# Mutating a minibinder against a Xanthomonadaceae attachment protein

The target is an attachment protein from Xanthomonadaceae.

Target sequence: MTSLPTDALVVIADGEGARLFRNRGKGGAVSLHQVDLLELMNMNDDGPAGSMPGESSGRQIDEATFAKQLAKGLNDSALKQQYTHVVLVADPVTLGRMRPLLHKETTQRIVAEIGKDLTNSRLEAIEQVLAAA

Starting binder sequence: SRREREERIFRRLLERFARKIARQKRRLDLSVGESEESERLFRRVMRRFIARGKRQFRRLRRRHGGAGRSVTNADVVRVLRRAFEEARRELMQ

The two are predicted to dock like this:
Amino acid sequence: MTSLPTDALVVIADGEGARLFRNRGKGGAVSLHQVDLLELMNMNDDGPAGSMPGESSGRQIDEATFAKQLAKGLNDSALKQQYTHVVLVADPVTLGRMRPLLHKETTQRIVAEIGKDLTNSRLEAIEQVLAAA
Amino acid sequence: SRREREERIFRRLLERFARKIARQKRRLDLSVGESEESERLFRRVMRRFIARGKRQFRRLRRRHGGAGRSVTNADVVRVLRRAFEEARRELMQ
Repeated sequence: MTSLPTDALVVIADGEGARLFRNRGKGGAVSLHQVDLLELMNMNDDGPAGSMPGESSGRQIDEATFAKQLAKGLNDSALKQQYTHVVLVADPVTLGRMRPLLHKETTQRIVAEIGKDLTNSRLEAIEQVLAAA
Repeated sequence: SRREREERIFRRLLERFARKIARQKRRLDLSVGESEESERLFRRVMRRFIARGKRQFRRLRRRHGGAGRSVTNADVVRVLRRAFEEARRELMQ
């Protein structure tokens, strides 16, 4: 049984994108309604400015960029008081990249961090993970 | 030539954004299920994205040509990103 608040923002992310939901469940129920789908928009891949030497270096830079963009979005929304509670669900690397970038207003709103990449999971599976947490 | 290079940049980036739209459709299906209606919406959204992208690319080439400047990768990303955001909103309704 999760104590996920009604209207909590749920962020399901990896290094390339995120699926954002709101919990519409009441009385402790988890019932997610999708509100956004985010993508990394790093499309400048010509010349030295577009990528680093080596494939793993370029991917790491892209993933760090997305983590920064996602953190900035969460910070901006928290400062505008557009959510009261948030659950962050992402692979441990993405969570680690985001954590130092989160504003105090964001971190005060975090009810849970779950170190799983669920970006390609069906909604029902995501709901089960949240209910068991 | 300059014109051919600019067209290659546009075609490559258009395809990459189209793949992102397709990924967003797949992820939407994971939340709401597949249906004939969602497939029709996706095809309509993709057609509109491509048409808008081509229109914006032509406008971009006119403006830069008139100023004696080449169209760059960043120029195309800027206009295709706007078209992509419209496509994303249409998928999400």

Every structure and effect on binding described here comes from computation, not experiment.

## Step 1

Binder L13, R16 and K20 touch target M43, and binder F84 touches target M41. R16 and K20 also form salt bridges with target D45 and E39, respectively. With the starting design as baseline, what is the expected effect of L13I+R16E+K20E+F84N?

Prediction: Much weaker binding, with no reliable pose. The new glutamates probably repel the target's acidic side chains.

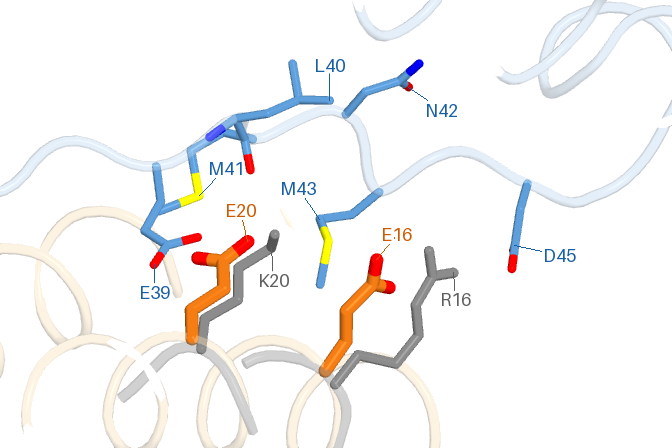
K20E and R16E overlaid on the earlier pose near target E39, M43 and D45, with old side chains gray, new ones orange and target residues blue. Only one of the repeated predictions is pictured each time, with dashes for its possible hydrogen bonds; the description keeps to bonds found in a majority of the models.

## Step 2

Binder S1 and R78 make no lasting target contact. Does S1G+R78A give the target a stronger partner?

Prediction: No, a far weaker one, which cannot be placed confidently. The contacts do not explain this.

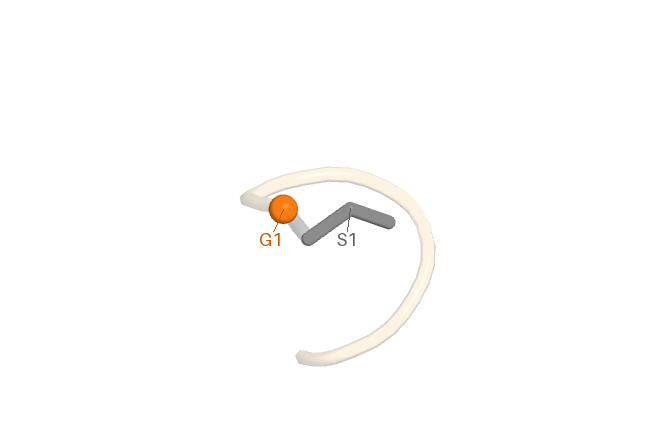
S1G overlaid on the earlier pose, with no target residue close enough to draw.

## Step 3

Binder R12 and R27 pair with target D46 and D14, respectively. Binder N73 hydrogen-bonds to target M43 and N44, and binder M92 touches target D36 and L37. Would R12H+R27E+N73A+M92H hurt binding?

Prediction: Yes, it should hurt badly, and no dependable complex emerges. Lost polar contacts and a glutamate facing target D14 are plausible causes.

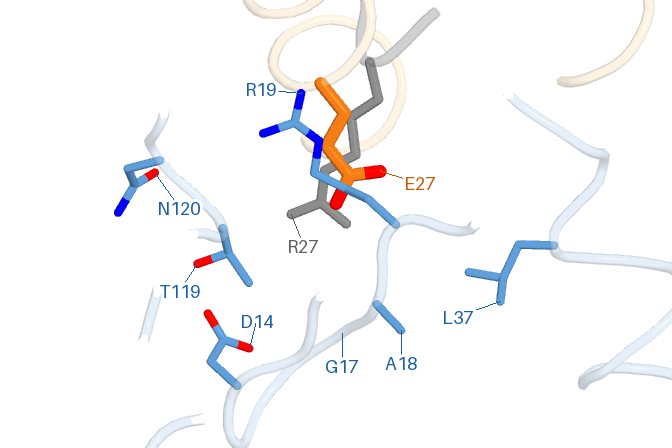
R27E near target D14, R19, T119 and N120.

## Step 4

Binder Q24 touches target L37 and E39, hydrogen-bonding to the L37 backbone. Binder R81 touches target M41, while binder S1 has no steady contact. How is S1G+Q24L+R81A expected to affect binding?

Prediction: It enhances binding and becomes the baseline. L24 keeps the packing, A81 only grazes target M41, and binder R88 gains a hydrogen bond to the target's L37 backbone. Leucine may suit its nonpolar neighbour better, though no mutation is isolated.

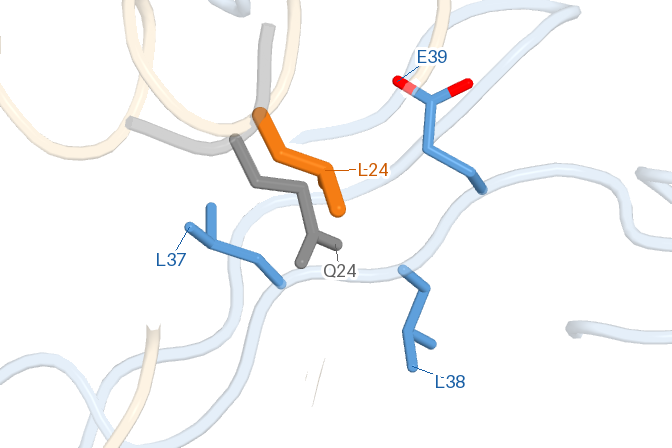
Q24L near target L37, L38 and E39.

## Step 5

Binder L24 meets target L37 and E39, binder A81 grazes target M41, and binder F84 meets target E39 and M41. Binder E34 lacks steady contacts. Does L24M+E34P+A81K+F84V make a stronger partner?

Prediction: No, a roughly equivalent one, so the baseline stays. M24 packs like leucine, and K81 and V84 touch target M41. Similar packing may explain the tie, although binder R88 loses its new hydrogen bond.

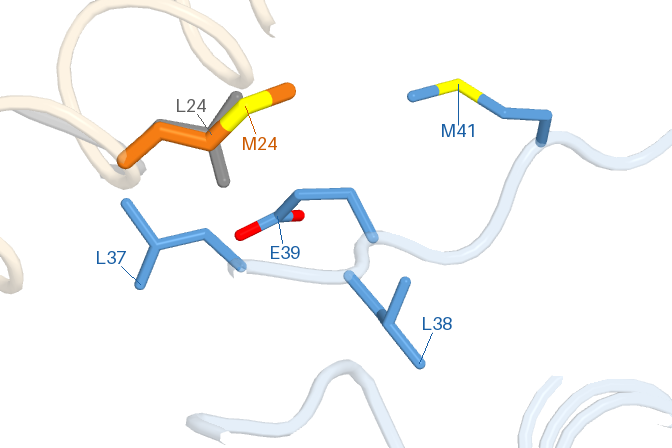
L24M near target L37, E39 and M41.

## Step 6

Binder R27 pairs with target D14 and contacts R19, T119 and N120. Binder S31 hydrogen-bonds to target R19 and Q34, binder M92 touches target Q34, D36 and L37, and binder A83 has no steady partner. Would R27W+S31A+A83L+M92L hurt binding?

Prediction: No, it should help, and this becomes the baseline. W27 spreads across target G17, A18, R19, L37 and T119, hydrogen-bonding to the T119 backbone. A31 makes glancing contacts, and L92 touches target L37. The broad indole ring plausibly repays the lost salt bridge, especially as binder R23 now pairs with target D14.

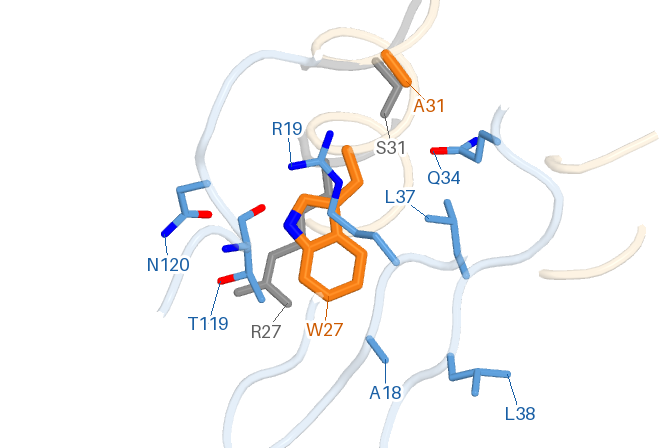
R27W and S31A near target R19, Q34, L37 and T119.

## Step 7

Binder K20 pairs with target E16 and E39, binder L28 touches target L37, and binder A31 brushes target R19, F21, Q34 and L123. What should K20F+L28F+A31M do to binding?

Prediction: Diminish it greatly, leaving no trustworthy pose. Phenylalanine cannot replace lysine's charge, and the larger side chains may crowd the interface.

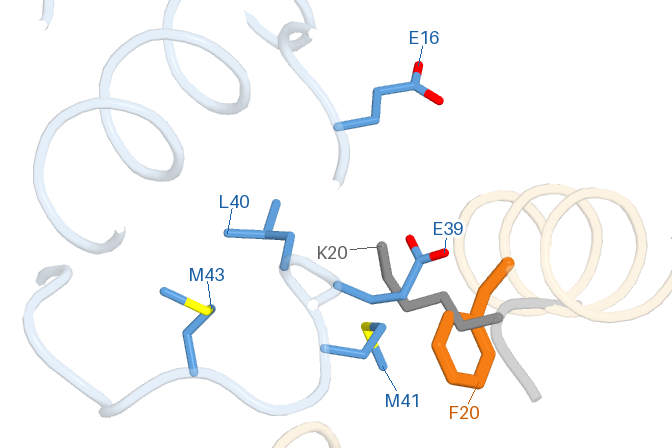
K20F near target E16, E39 and L40.

## Step 8

Binder K20 pairs with target E16 and E39, and binder R88 with target D36. Binder L13 currently lacks steady contacts. Does L13F+K20D+R88E yield a stronger partner?

Prediction: No, a much weaker one, without a settled placement. Both charge reversals probably set acid against acid.

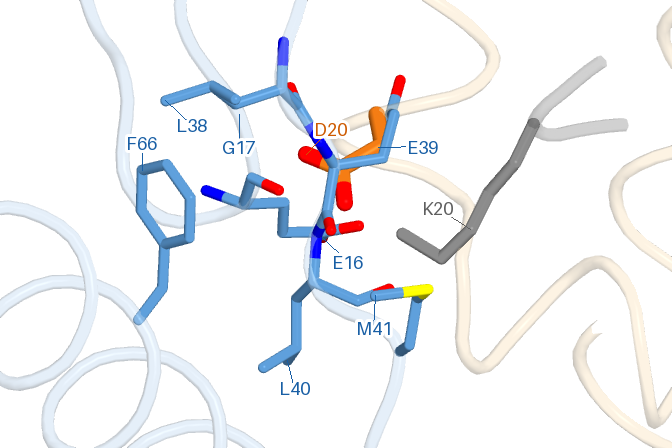
K20D overlaid on the earlier pose near target E16, E39 and L40.

## Step 9

Binder L30 nestles against target R19, N120, S121 and R122, with a backbone hydrogen bond to target L123. Binder F84 touches target E39 and M41. Would L30R+F84Y hurt binding?

Prediction: Yes, severely, and no convincing pose results. The target's R19 and R122 may repel another arginine, though the tyrosine could also contribute.

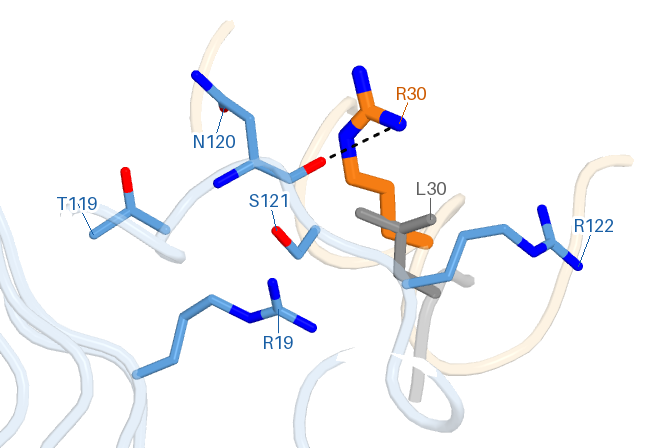
L30R near target R19, N120 and R122.

## Step 10

Binder L28 rests on target L37, and binder F84 on target E39 and M41. What effect is expected from L28T+F84L?

Prediction: Enhanced binding, making this the baseline. T28 hydrogen-bonds to target Q34, L84 still touches target M41, and binder L92 gains contact with target D36. The gain may come from threonine's hydroxyl, leucine's fit or both.

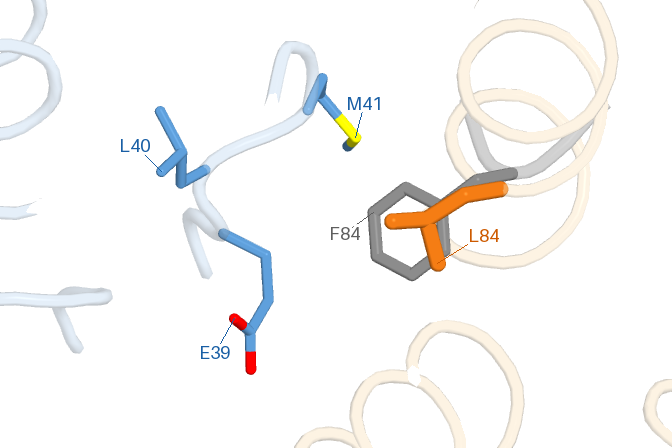
F84L near target E39, L40 and M41.

## Step 11

Binder L24 touches target L37 and E39, binder L30 touches target R19 and N120–R122, and binder L84 touches target M41. Does L24K+L30Y+L84Y give a stronger partner?

Prediction: No, a far weaker one. K24 gains a salt bridge to target E39 and Y84 still meets target M41, but Y30 loses target R19 and S121. The ring may fit poorly there.

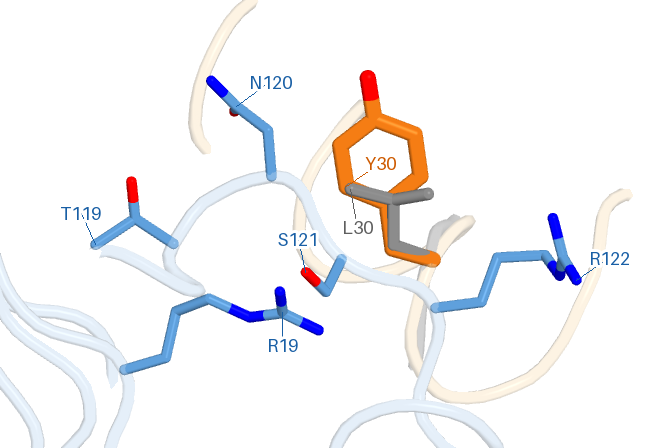
L30Y near target R19, S121 and R122.

## Step 12

Binder K20 engages target E39, L40 and M43, binder L30 lies against target R19 and N120–R122, and binder E85 skims target M41. Would K20G+L30M+E85Q hurt binding?

Prediction: Yes, it should hurt greatly. G20 scarcely reaches target E39, and M30 packs only against target N120, keeping its backbone bond. Lost charge pairing and packing are likely causes, and glycine may loosen the helix.

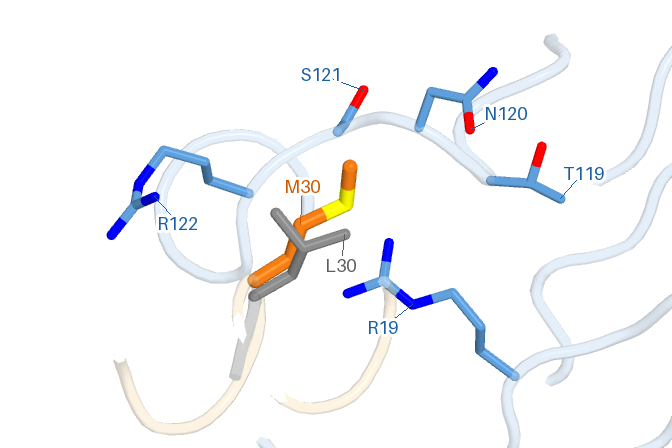
L30M near target R19, N120 and R122.

## Step 13

Binder R16 pairs with target D45 and D62, and binder R88 with target D36. Binder W27 covers target G17–R19, L37 and T119. How should R16K+W27H+R88W affect binding?

Prediction: Binding diminishes sharply. K16 switches to target D46, H27 loses target G17 and A18, and W88 trades its polar bonds for packing against target E39 and M41. The smaller ring at 27 and the disrupted salt bridges may share the blame.

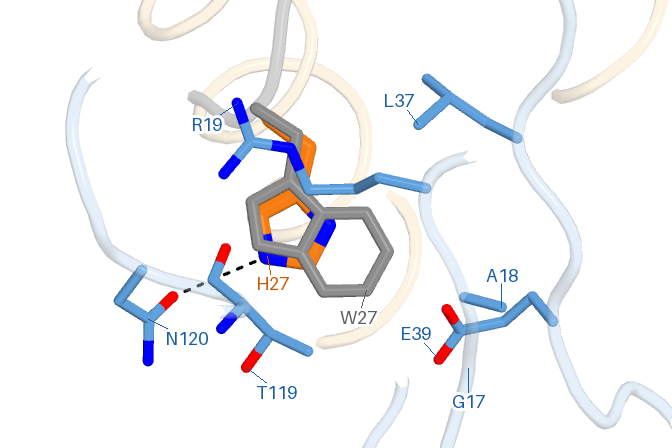
W27H near target G17, A18, R19 and T119.

## Step 14

Binder K20 and R23 both pair with target E39, and R23 also with target D14. Binder I9 makes no stable contact. Does I9V+K20E+R23E make a stronger partner?

Prediction: No, a much weaker one, with no credible pose. This acidic patch probably repels the added negative charges.

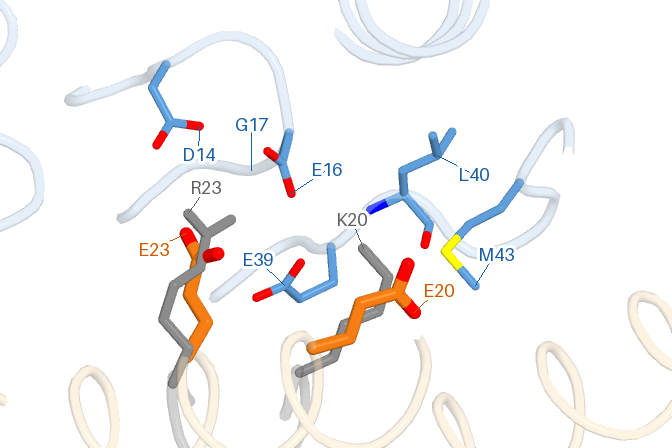
K20E and R23E overlaid on the earlier pose near target D14, E16 and E39.

## Step 15

Binder R16 bridges to target D45 and D62, and binder R23 to target D14 and E39. Binder A81 touches target M41. Would R16K+R23Y+A81L hurt binding?

Prediction: Yes, badly. L81 still meets target M41, but K16 only brushes target N42 and Y23 has no steady contact. The missing salt bridges probably matter, and lysine's charge does not preserve arginine's contacts here.

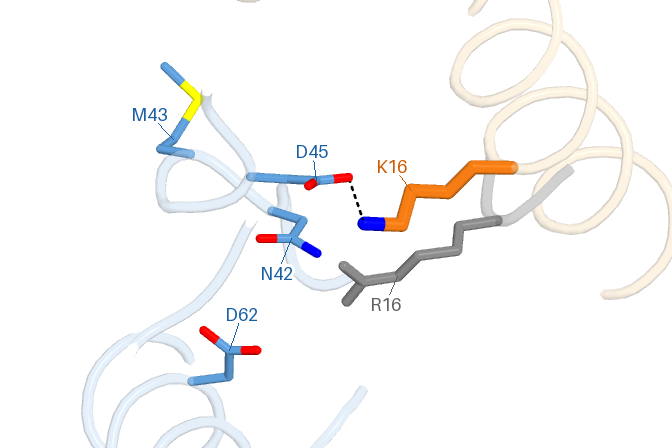
R16K near target N42, D45 and D62.

## Step 16

Binder R12 and R16 pair with target D45, and R16 also with target D62. Binder F17 touches target M43, and binder L30 touches target R19 and N120–L123. What is the expected effect of R12I+R16Q+F17A+L30I?

Prediction: Diminished binding. Those salt bridges vanish, and I30 loses some packing and the backbone bond to target L123. New contacts with target M41, M52 and P53 apparently cannot compensate.

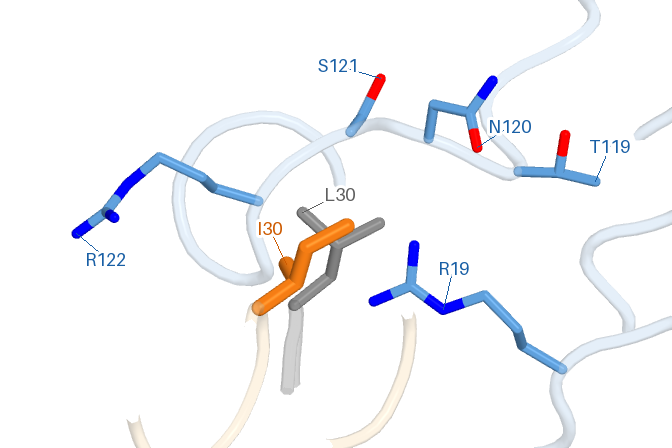
L30I near target R19, N120 and R122.

## Step 17

Binder N73 hydrogen-bonds to target D45, while binder V77 grazes target M41, N42 and M43. Does N73S+V77W offer the target a stronger partner?

Prediction: No, a weaker one. W77 packs against target M41–M43 and bonds to the N42 backbone, but S73 loses contact, and binder R12 and R16 lose salt bridges to target D45 and D62, respectively. These losses may outweigh the added packing.

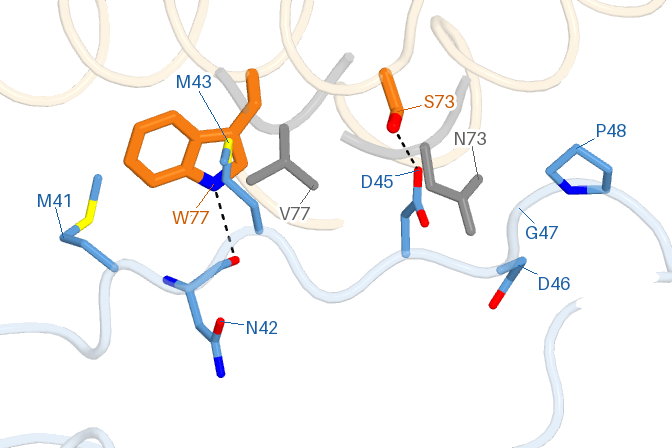
V77W and N73S near target M41, N42, M43 and D45.

## Step 18

Binder L30 packs against target R19 and N120–R122, and binder L92 against target D36 and L37. Would L30Q+L92Q hurt binding?

Prediction: Yes, it should hurt. Q30 adds hydrogen bonds to target R19 and N120, and Q92 to target D36 and L37. However, packing at 30 disappears, as does binder T28's hydrogen bond. The new bonds may not repay the cost of stripping water from glutamine.

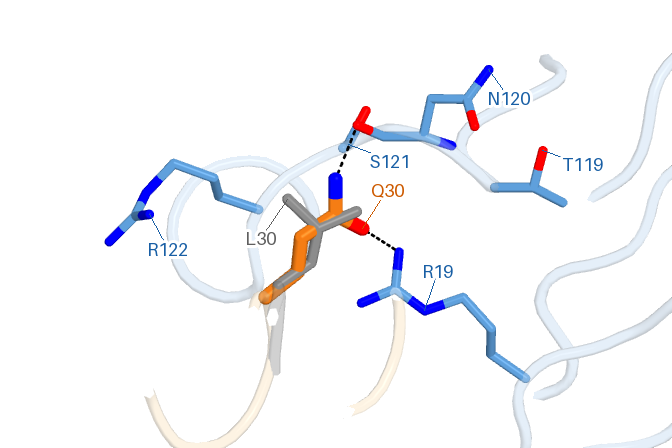
L30Q near target R19, N120 and S121.

## Step 19

Binder R12, R16 and K20 form salt bridges across target D45, D62 and E39, while binder V77 skims target M41–M43. What should R12H+R16L+K20M+V77I do to binding?

Prediction: Diminish it greatly. H12 bonds to the target's A49 backbone, M20 touches target E39, I77 touches target M43, and L16 loses contact. Removing positive charge opposite an acidic surface is the likely cost.

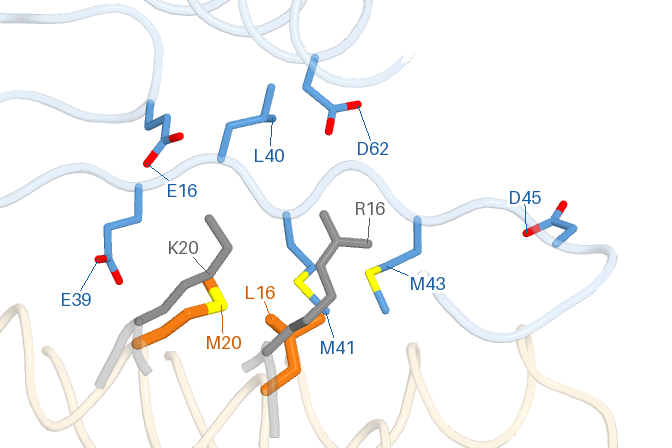
K20M and R16L near target E39, M43, D45 and D62.

## What the predictions favor

The best design is the baseline from step 10, carrying S1G+Q24L+R27W+L28T+S31A+R81A+A83L+F84L+M92L. It is predicted to bind far better than the starting design.

Final sequence: GRREREERIFRRLLERFARKIARLKRWTDLAVGESEESERLFRRVMRRFIARGKRQFRRLRRRHGGAGRSVTNADVVRVLARLLEEARRELLQ

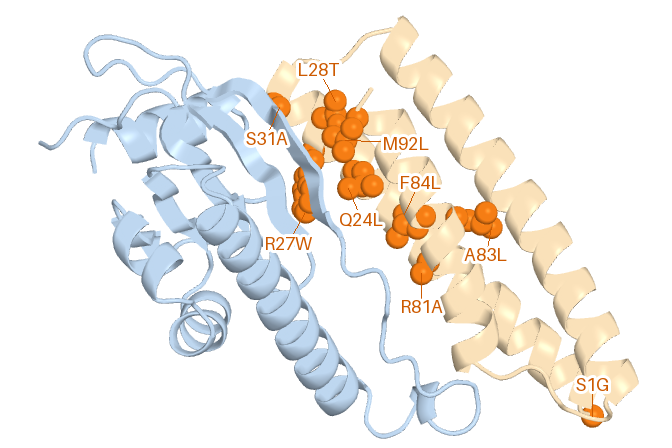
The whole final complex, with the target pale blue, the binder pale orange and side chains that differ from the start as orange spheres.

The predictions favor positive charge along the binder's first helix, where R12, R16, K20 and R23 meet the target's acidic D45, D62, E39 and D14. Further along, they favor nonpolar packing: binder L24 against target L37, the broad binder W27 over target G17–R19 and T119, and binder L30 against the target's N120–L123 loop. Small polar side chains add hydrogen bonds, binder T28 to target Q34 and binder N73 to target D45. On the third helix, binder A81 and L84 cover target M41, while binder R88 and L92 engage target D36 and L37.

The models argue against neutralizing or reversing those positive charges, and against exchanging nonpolar packing for extra hydrogen bonds. Every variant replacing binder R16, K20, R23 or L30 fares worse, although mutations always come in groups, so each position's importance remains an inference.